How can a small protein grip a surface where greasy side chains lie close to charged ones? Covering nonpolar groups releases water favorably, but burying a charge costs energy unless a partner replaces that water. This is the problem posed by a bacterial transferase hexapeptide repeat protein from Christensenella, approached here with an 82-residue minibinder. Nobody has measured binding for these designs; every structure and outcome is a computed prediction.

Target sequence: MITKVKGKTPQIDATAFVHKSAVVAGDVILKENASVWPCAVVRGDIGQPILIGKNSNVQDNSVLHTNDEEPLVIGDNVVVGHNANLHSCEIGEGSLIGIGAVVLDGVKIGKNCLVAAGALVTPNKEFPDGSMIMGSPAKATRTLGQKDIDYQRSLVEHYVNEAKEYLETEEEQ

Starting binder: GSSRDYDFARERAREVREWVRENEEDIKESYREYKEENGVGDSEEDFYDFMGEYFDKNDNGFSFAELQFTGEEKEVYRLFVN

Predicted structure:
């Protein structure tokens, strides 16, 4: 369900995929090949935009929202895993948000990071490029290696391809 | 959620865990040496740092991040700590 809120209509690239059971509302920008998966909520209704970069995906049951002062910015080639909760944060390109992670207001995550499954990233934390971020409350542990970065990119490519198949199937129905 | 996409990541994680079990003895010996060399104990953080390094040096086609995306690294931890 794609809806206008308070005079703002989502700006969705023609190549982007939004599942019919997802909610994309208000001041939201979806770039080329971006995707929003079943039961996800992307709600830009409070005066701050939500940007989802090229090839990035917001997986099942994830919730993206903002406060009234800070936007939510998802860079290019980002995976937001199932059941994640992102609020007014910045996620650098190539990063992976693990299943069930929570990333809160003012957080800045660099390029090619991994927020581990179930992590709680508390407000205003900042993490340099290549950080492995885990725990509740979360902290940086190891630096990601090239195999980790390659895996994260392969998952992005998987989701871009899956979204194309969904677009074909949904159109036939 | 989408079981199709979740199944992909879970299937990869299962394959990684199988590889770990097949290489269990080598990992145990390497972990013991790592702990001695670095003066660390059996904390989850230290174990996951070790496993990240161990996987980086192995030509196995897997990344330890595959487990950390799904939360299945904890099952691997239990194999080697207690």
């Amino acid at each position: 369900m794609i809806t206008k809120v308070k005079g703002k209509t989502p700006q969705i690239d023609a190549t982007a995929f939004v599942h019919k059971s997802a909610v994309v509302a208000g001041d939201v920008i979806l770039k080329e090949n971006a995707s929003v998966w079943p039961c996800a909520v992307v709600r830009g209704d409070i005066g701050q935009p939500i940007l989802i970069g090229k090839n990035s995906n917001v997986q099942d049951n994830s919730v993206l929202h903002t406060n009234d002062e800070e936007p939510l910015v998802i860079g290019d080639n980002v995976v937001v895993g199932h059941n994640a909760n992102l609020h007014s944060c910045e996620i650098g390109e190539g990063s992976l948000i693990g299943i069930g992670a929570v990333v809160l207001d003012g957080v800045k995550i660099g390029k090619n990071c991994l927020v581990a499954a179930g992590a709680l990233v508390t407000p205003n934390k900042e993490f340099p490029d290549g950080s492995m971020i885990m725990g509740s409350p979360a902290k940086a542990t190891r630096t990601l290696g090239q195999k980790d970065i390659d895996y994260q990119r392969s998952l992005v490519e998987h989701y871009v391809n899956e979204a194309k198949e969904y677009l074909e199937t949904e159109e036939e129905q | 959620g989408s079981s199709r996409d979740y199944d992909f990541a879970r299937e990869r994680a299962r394959e990684v865990r199988e590889w770990v079990r097949e290489n269990e003895e080598d990992i145990k010996e390497s972990y013991r040496e790592y702990k001695e060399e670095n003066g660390v104990g059996d904390s989850e953080e230290d174990f996951y740092d070790f496993m990240g390094e161990y996987f980086d040096k192995n030509d196995n086609g897997f990344s330890f991040a595959e487990l950390q995306f799904t939360g299945e690294e904890k099952e691997v931890y239990r194999l080697f700590v207690n």

The starting binder lays its first helix against target Leu155 and His158, its second against target Met134 and Thr141, and its third across the strands and loops around target Ala117 and Ile99. A connecting loop meets target Lys147. Each variant is built on the running best, initially this design.

Problem. D56E alters the binder's second helix, where Asp56 sits near the like charge of target Asp148. Is the variant predicted to bind less or more avidly than the running best?

Solution. More avidly, and D56E is carried forward. Glu56 remains near target Asp148, but packs against target Gly145 and Lys147 and hydrogen-bonds to the backbone of target Gln146. The extra methylene probably supplies the reach.

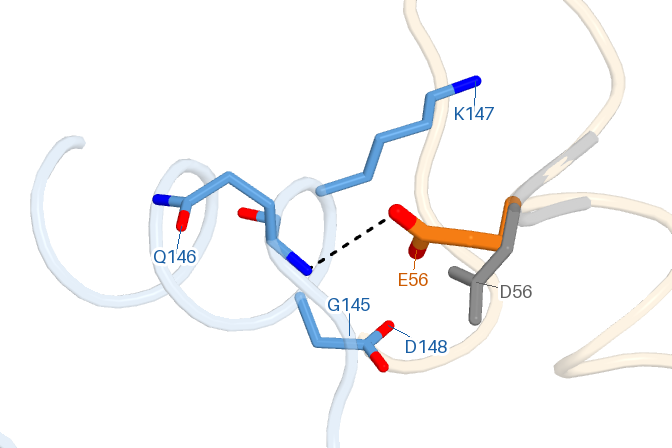
D56E beside target Gly145, Gln146, Lys147 and Asp148, with the old side chain gray, the new one orange and target residues blue. Only one of the repeated predictions is pictured each time, with dashes for its possible hydrogen bonds; a bond that most other predictions lack is treated as absent in the text.

Problem. In G61D+T70W, binder Gly61 grazes target Lys147 from the loop, and Thr70, in the third helix, rests on target Ile99. Which should bind more strongly, variant or running best?

Solution. The running best, by a wide predicted margin. Asp61 finds no steady partner, Trp70 still meets only target Ile99, and binder Phe69 loses target Val79. Either lost loop flexibility or the bulky indole could be responsible.

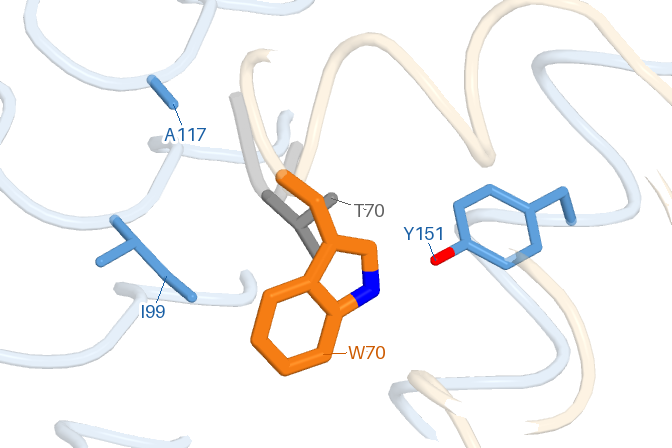
T70W with target Ile99, Ala117 and Tyr151.

Problem. D59E+A65M+E66K changes binder Asp59, a loop residue brushing target Lys147, and third-helix Ala65 and Glu66, which touch target Asp148 and Tyr151, respectively. Does it reduce predicted affinity?

Solution. Yes, sharply. Glu59 and Lys66 keep the old contacts, while Met65 spreads onto target Leu96, Leu114, Leu144 and Tyr151. Added contact does not explain a loss; crowding at 65 or charge reversal at 66 might.

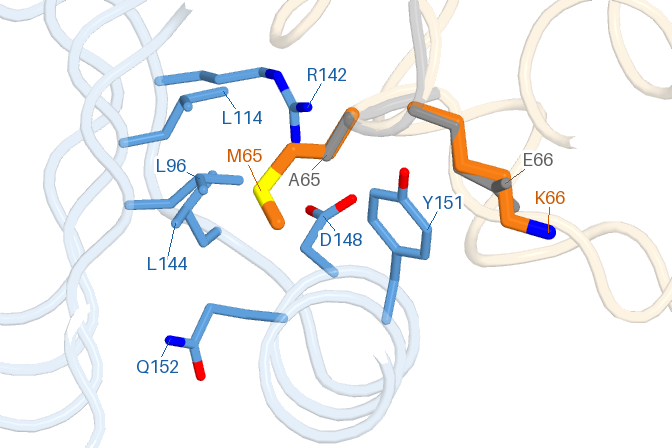
A65M+E66K with target Leu96, Leu114, Asp148 and Tyr151.

Problem. E56Q neutralizes binder Glu56, which lies along target Gly145 to Asp148. Should binding be less or more avid?

Solution. Equally avid, by prediction, so Glu56 stays. Gln56 keeps the packing and hydrogen-bonds to target Asp148 and the target's Lys147 backbone. Since removing the repulsion brings no gain, length seems to matter more than charge here.

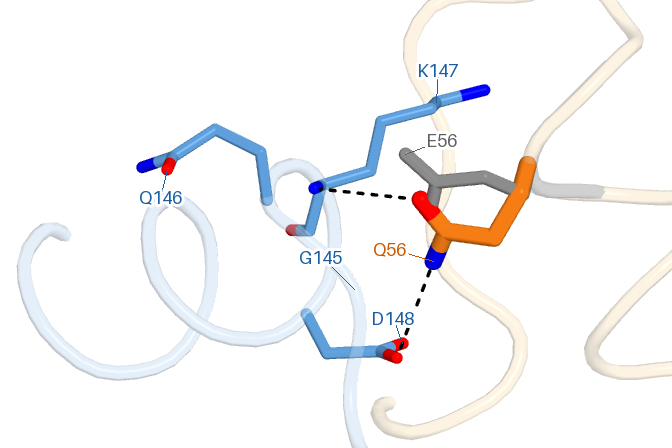
E56Q with target Gly145, Gln146, Lys147 and Asp148.

Problem. F8Y+A9N falls in the binder's first helix, where Phe8 lies on target Leu155 and His158, and Ala9 skims target Tyr151 and Leu155. How does its predicted binding rank against the running best?

Solution. They look equivalent, and neither substitution is kept. Tyr8 preserves the ring's packing, and Asn9 hydrogen-bonds to target Tyr159. That bond may merely repay the cost of shedding water.

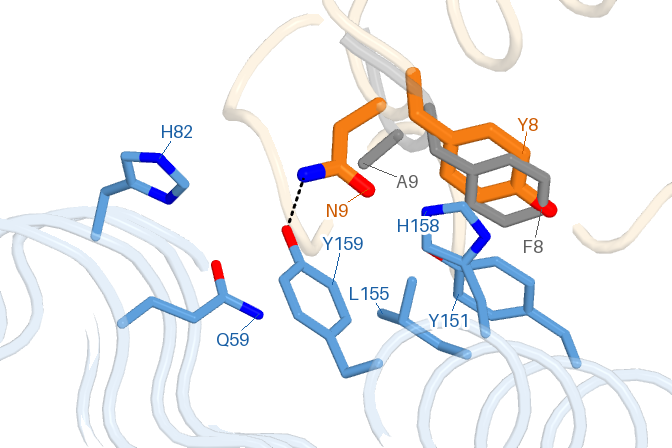
F8Y+A9N with target Tyr151, Leu155, His158 and Tyr159.

Problem. D5A+D49V+Q68L touches each binder helix. Asp5 has no steady partner, and Asp49 scarcely reaches target Thr141 and Arg142. Gln68 packs on target Met132, hydrogen-bonds to target Arg142 and shares a backbone hydrogen bond with target Ala117. Does predicted affinity fall?

Solution. No, it rises, and all three are carried forward. Ala5 settles on target His158 and Tyr159, its backbone bonding to target Glu162, and Val49 packs on target Thr141. Leu68 keeps the backbone bond and nestles among target Leu114, Ala116, Met132 and Met134. Replacing polar groups with hydrocarbon plausibly suits these surfaces, though the credit cannot be divided.

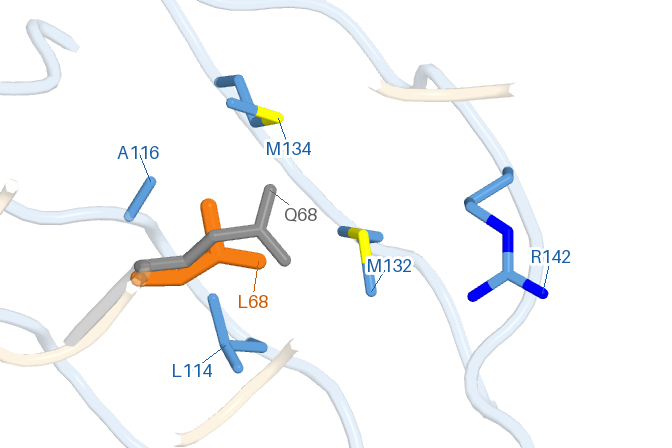
Q68L with target Leu114, Ala116, Met132, Met134 and Arg142.

Problem. R4S replaces binder Arg4, which forms a salt bridge with target Glu165 and a backbone hydrogen bond to target Glu162. Is the expected binding less or more avid?

Solution. About equally avid, and Arg4 stays. Ser4 gives up both interactions and only grazes target Glu162. A salt bridge near the chain's end, competing with water, may be worth little.

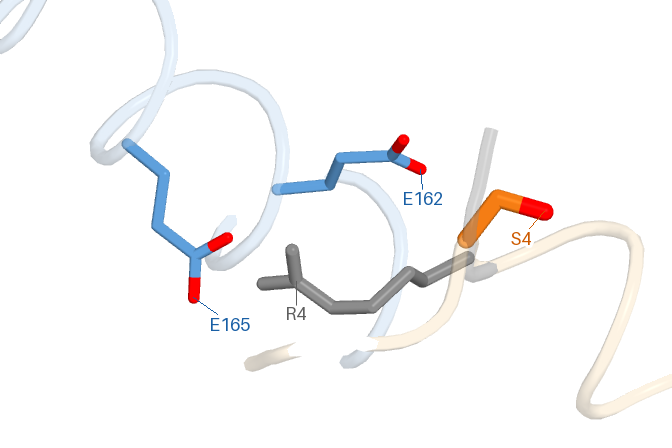
R4S with target Glu162 and Glu165.

Problem. Consider L67V+F69H in the binder's third helix. Leu67 has no steady target contact. Phe69 occupies a pocket of target Val79, Gly81, Leu96, Gly98, Ile99 and Leu155, bonding backbone to backbone with target Ile99. Which design should bind more strongly?

Solution. The prediction favors the running best. Val67 also lacks a partner. His69 retains the backbone bond and hydrogen-bonds to target Tyr151, but packs only against target Leu96 and Leu155. Poorer pocket filling may contribute, as may valine's weaker preference for helices.

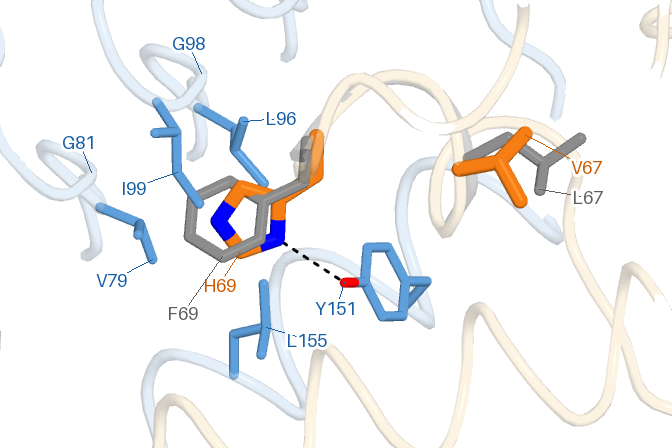
L67V+F69H with target Val79, Leu96, Ile99, Tyr151 and Leu155.

Problem. In G52S+N60Q+L68Q, binder Gly52 skims target Arg142 from the second helix, loop residue Asn60 hydrogen-bonds to target Lys147, and Leu68 covers the patch around target Met132. Does this lower predicted affinity?

Solution. Yes. Ser52 gains a hydrogen bond to target Arg142, but Gln60 loses its partner and Gln68 no longer packs on target Ala116 or Met134. The result fits a nonpolar preference at 68 without isolating it.

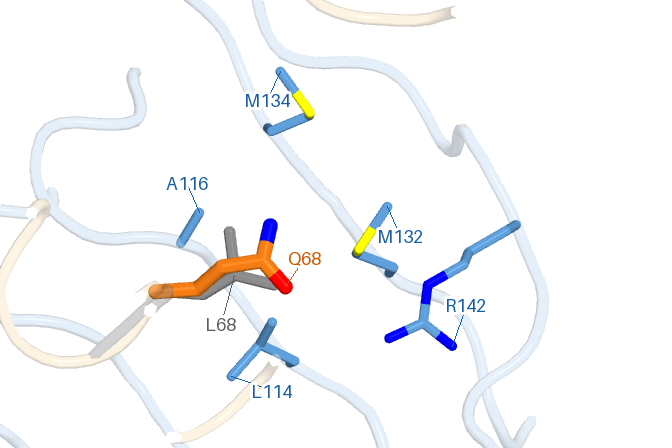
L68Q with target Leu114, Ala116, Met132, Met134 and Arg142.

Problem. L68Y+F69T replaces the binder's Leu68, on the target's methionine patch, and Phe69, in the neighboring pocket. Should it bind less or more avidly?

Solution. Far less avidly, the model predicts. Tyr68 still covers the patch, but Thr69 offers only a hydrogen bond to target Tyr151. The backbone bonds to target Ala117 and Ile99 both vanish, suggesting that the helix no longer seats properly.

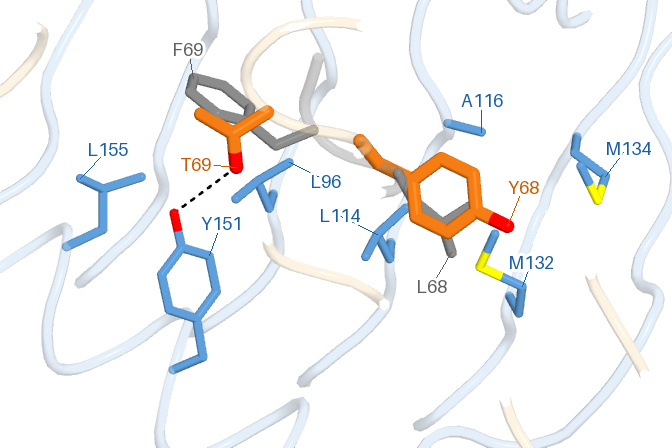
L68Y+F69T with target Leu96, Leu114, Met132, Met134 and Tyr151.

Problem. L68I+F69E changes the same binder pair, with its patch, pocket and backbone contacts. How does it rank in predicted binding?

Solution. The running best is much stronger. Ile68 reproduces leucine's contacts, and both backbone bonds survive. Glu69 touches target Leu96 and hydrogen-bonds to target Tyr151 but abandons most of the pocket. A carboxylate in nonpolar surroundings is the likelier liability.

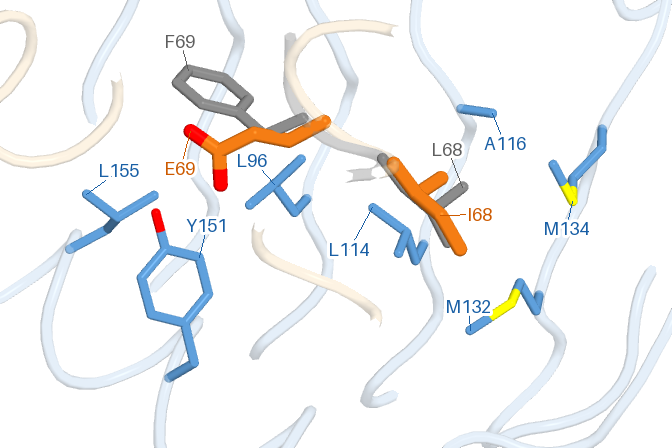
L68I+F69E with target Leu96, Leu114, Met132, Met134 and Tyr151.

Problem. F55E alters second-helix Phe55, whose backbone hydrogen-bonds to target Lys147. Does it reduce the binder's predicted affinity?

Solution. Yes, even though binder Glu55 and Asp59 both form salt bridges with that lysine. Binder Val49 and Glu56 lose packing on target Thr141 and Gly145, respectively. Perhaps a nonpolar side chain at 55 helps hold the helix in place.

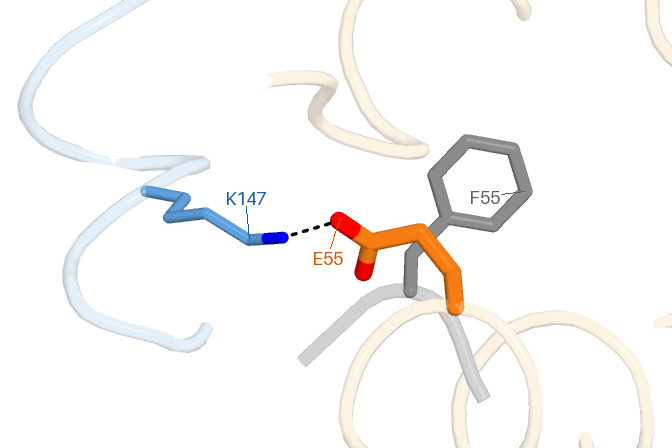
F55E with target Lys147.

Problem. In F8L+E66V, binder Phe8 rests on target His158 and Glu66 on target Tyr151. Is the modelled binding less or more avid?

Solution. Much less avid. Val66 still touches target Tyr151, but Leu8 makes no steady contact, and neighboring Ala9 loses target Leu155. Position 8 may need a ring's reach, although a branched valine could also strain the third helix.

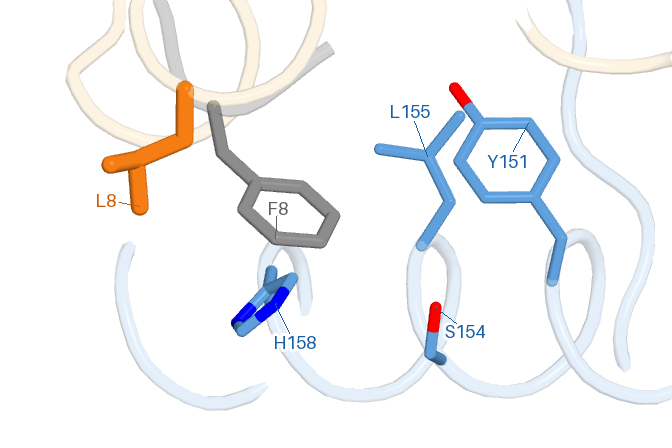
F8L with target Tyr151, Ser154, Leu155 and His158.

Problem. F69H+T70M changes the binder's pocket residue Phe69 and its neighbor Thr70, which leans on target Ile99. Which design is expected to bind more strongly?

Solution. Neither; they look equivalent, and the running best stands. His69 packs only on target Leu96, while hydrogen-bonding to target Tyr151 and the target's Ile99 backbone. Met70 stays on that isoleucine. Methionine might offset the thinner packing, but the contacts do not show how.

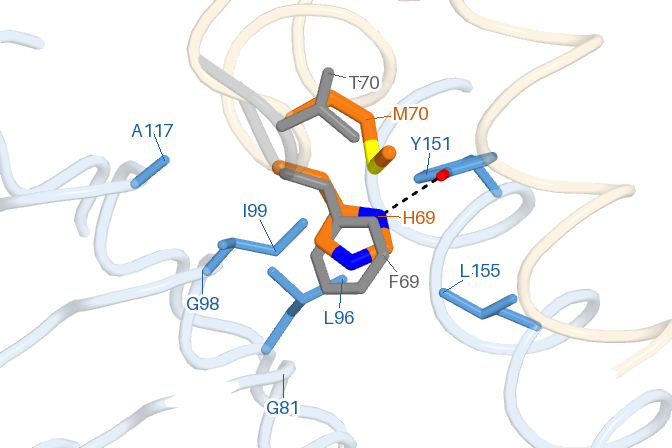
F69H+T70M with target Leu96, Ile99, Tyr151 and Leu155.

Problem. F8Y+F55M replaces binder Phe8, on target His158, and Phe55, whose backbone bonds to target Lys147. Does predicted affinity decrease?

Solution. No, it increases, and both are carried forward. Tyr8 packs on target Leu155 and His158 and hydrogen-bonds to target Ser154. Met55 keeps the backbone bond and stays nonpolar. The hydroxyl may help, but F8Y+A9N was neutral, so tyrosine cannot claim the gain alone.

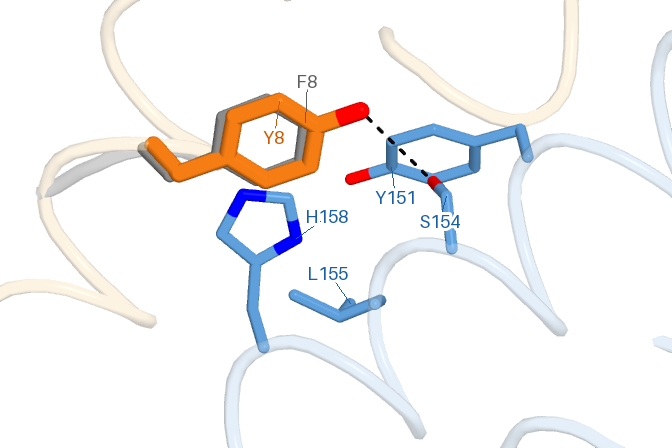
F8Y with target Tyr151, Ser154, Leu155 and His158.

Problem. A65I+F69H changes binder Ala65, which touches target Tyr151 and bonds through its backbone to target Asp148, along with Phe69 in the pocket. Should binding be less or more avid?

Solution. Less avid, by prediction. Ile65 adds contact with target Leu114 and Gln152 but loses the backbone bond, and binder Ser63 loses its packing. His69 again trades pocket contacts for a bond to target Tyr151. Since histidine was tolerated alongside Met70, bulk at 65 may share the blame.

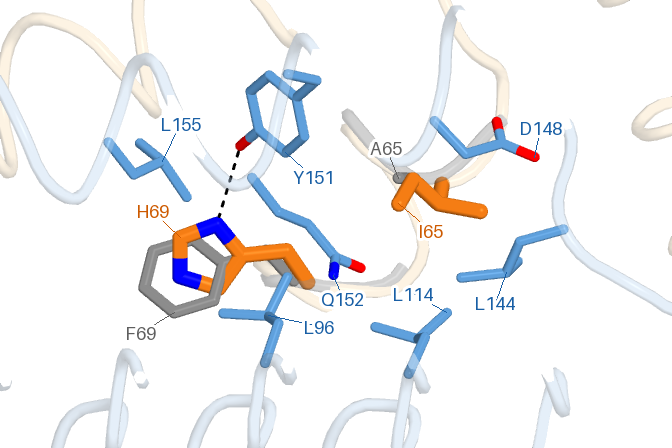
A65I+F69H with target Leu96, Leu114, Asp148, Tyr151 and Gln152.

Problem. In Y6H+F62Q+F69V, the binder's first-helix Tyr6 lies on target His82 and Ile99, loop residue Phe62 bonds through its backbone to target Lys147, and Phe69 fills the pocket. How does predicted binding compare?

Solution. The running best is stronger. Gln62 keeps its bond, but His6 loses target Ile99, and Val69, though still bonded to that residue's backbone, packs only on target Leu96. Smaller side chains probably leave this region underfilled.

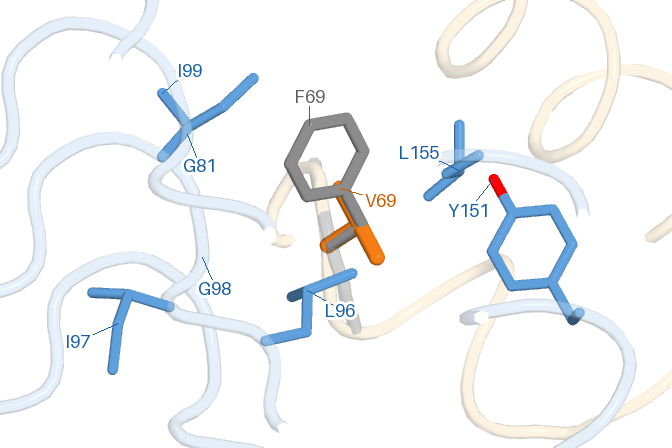
F69V with target Gly81, Leu96, Gly98, Ile99 and Leu155.

Problem. E56L+S63M+G71N changes binder Glu56, near target Asp148; Ser63, a loop residue that hydrogen-bonds to that aspartate and packs on target Lys147; and Gly71, a loop residue grazing target Ala117. Does it reduce predicted affinity?

Solution. Yes, greatly. The model cannot place this binder with confidence, so no new contacts can be trusted. Crowding the target's charged residues with hydrocarbon is one possible cause, and losing a flexible glycine is another.

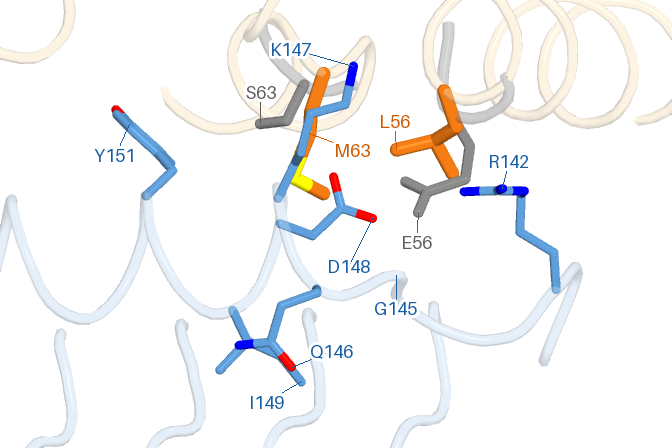
E56L+S63M, laid onto the earlier design's pose, with target Gly145, Gln146, Lys147 and Asp148.

The best design overall carries D5A+F8Y+D49V+F55M+D56E+Q68L. Its predicted binding is far better than the start's, and its interface is modelled with confidence, although Glu56 no longer shows the packing it first gained.

Final binder: GSSRAYDYARERAREVREWVRENEEDIKESYREYKEENGVGDSEEDFYVFMGEYMEKNDNGFSFAELLFTGEEKEVYRLFVN

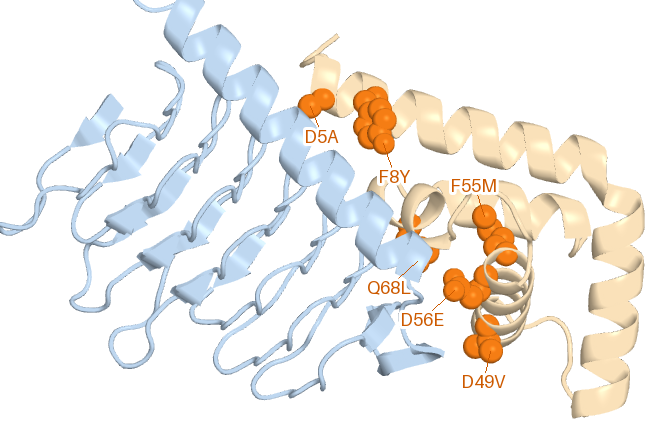
The whole final complex, with the target pale blue, the binder pale orange and side chains that differ from the start as orange spheres.

What, then, does this target want? The predictions favor a nonpolar center: leucine at binder position 68 on target Leu114, Ala116, Met132 and Met134, and phenylalanine at 69 in the pocket by target Leu96, with backbone bonds to target Ala117 and Ile99. Histidine at 69 holds level in only one combination, and variants with threonine, valine or glutamate there all fall behind.

Around that center, they favor an aromatic ring at binder position 8 against target His158, alanine at 5, valine at 49 and a nonpolar residue at 55. Near target Lys147 and Asp148, they favor glutamate or glutamine at 56, a loop that offers backbone hydrogen bonds, and small residues at 63 and 65. Many of these preferences rest on combined substitutions and remain tentative. The predictions argue against charge in the pocket, bulk at 65, and giving up nonpolar packing for a salt bridge.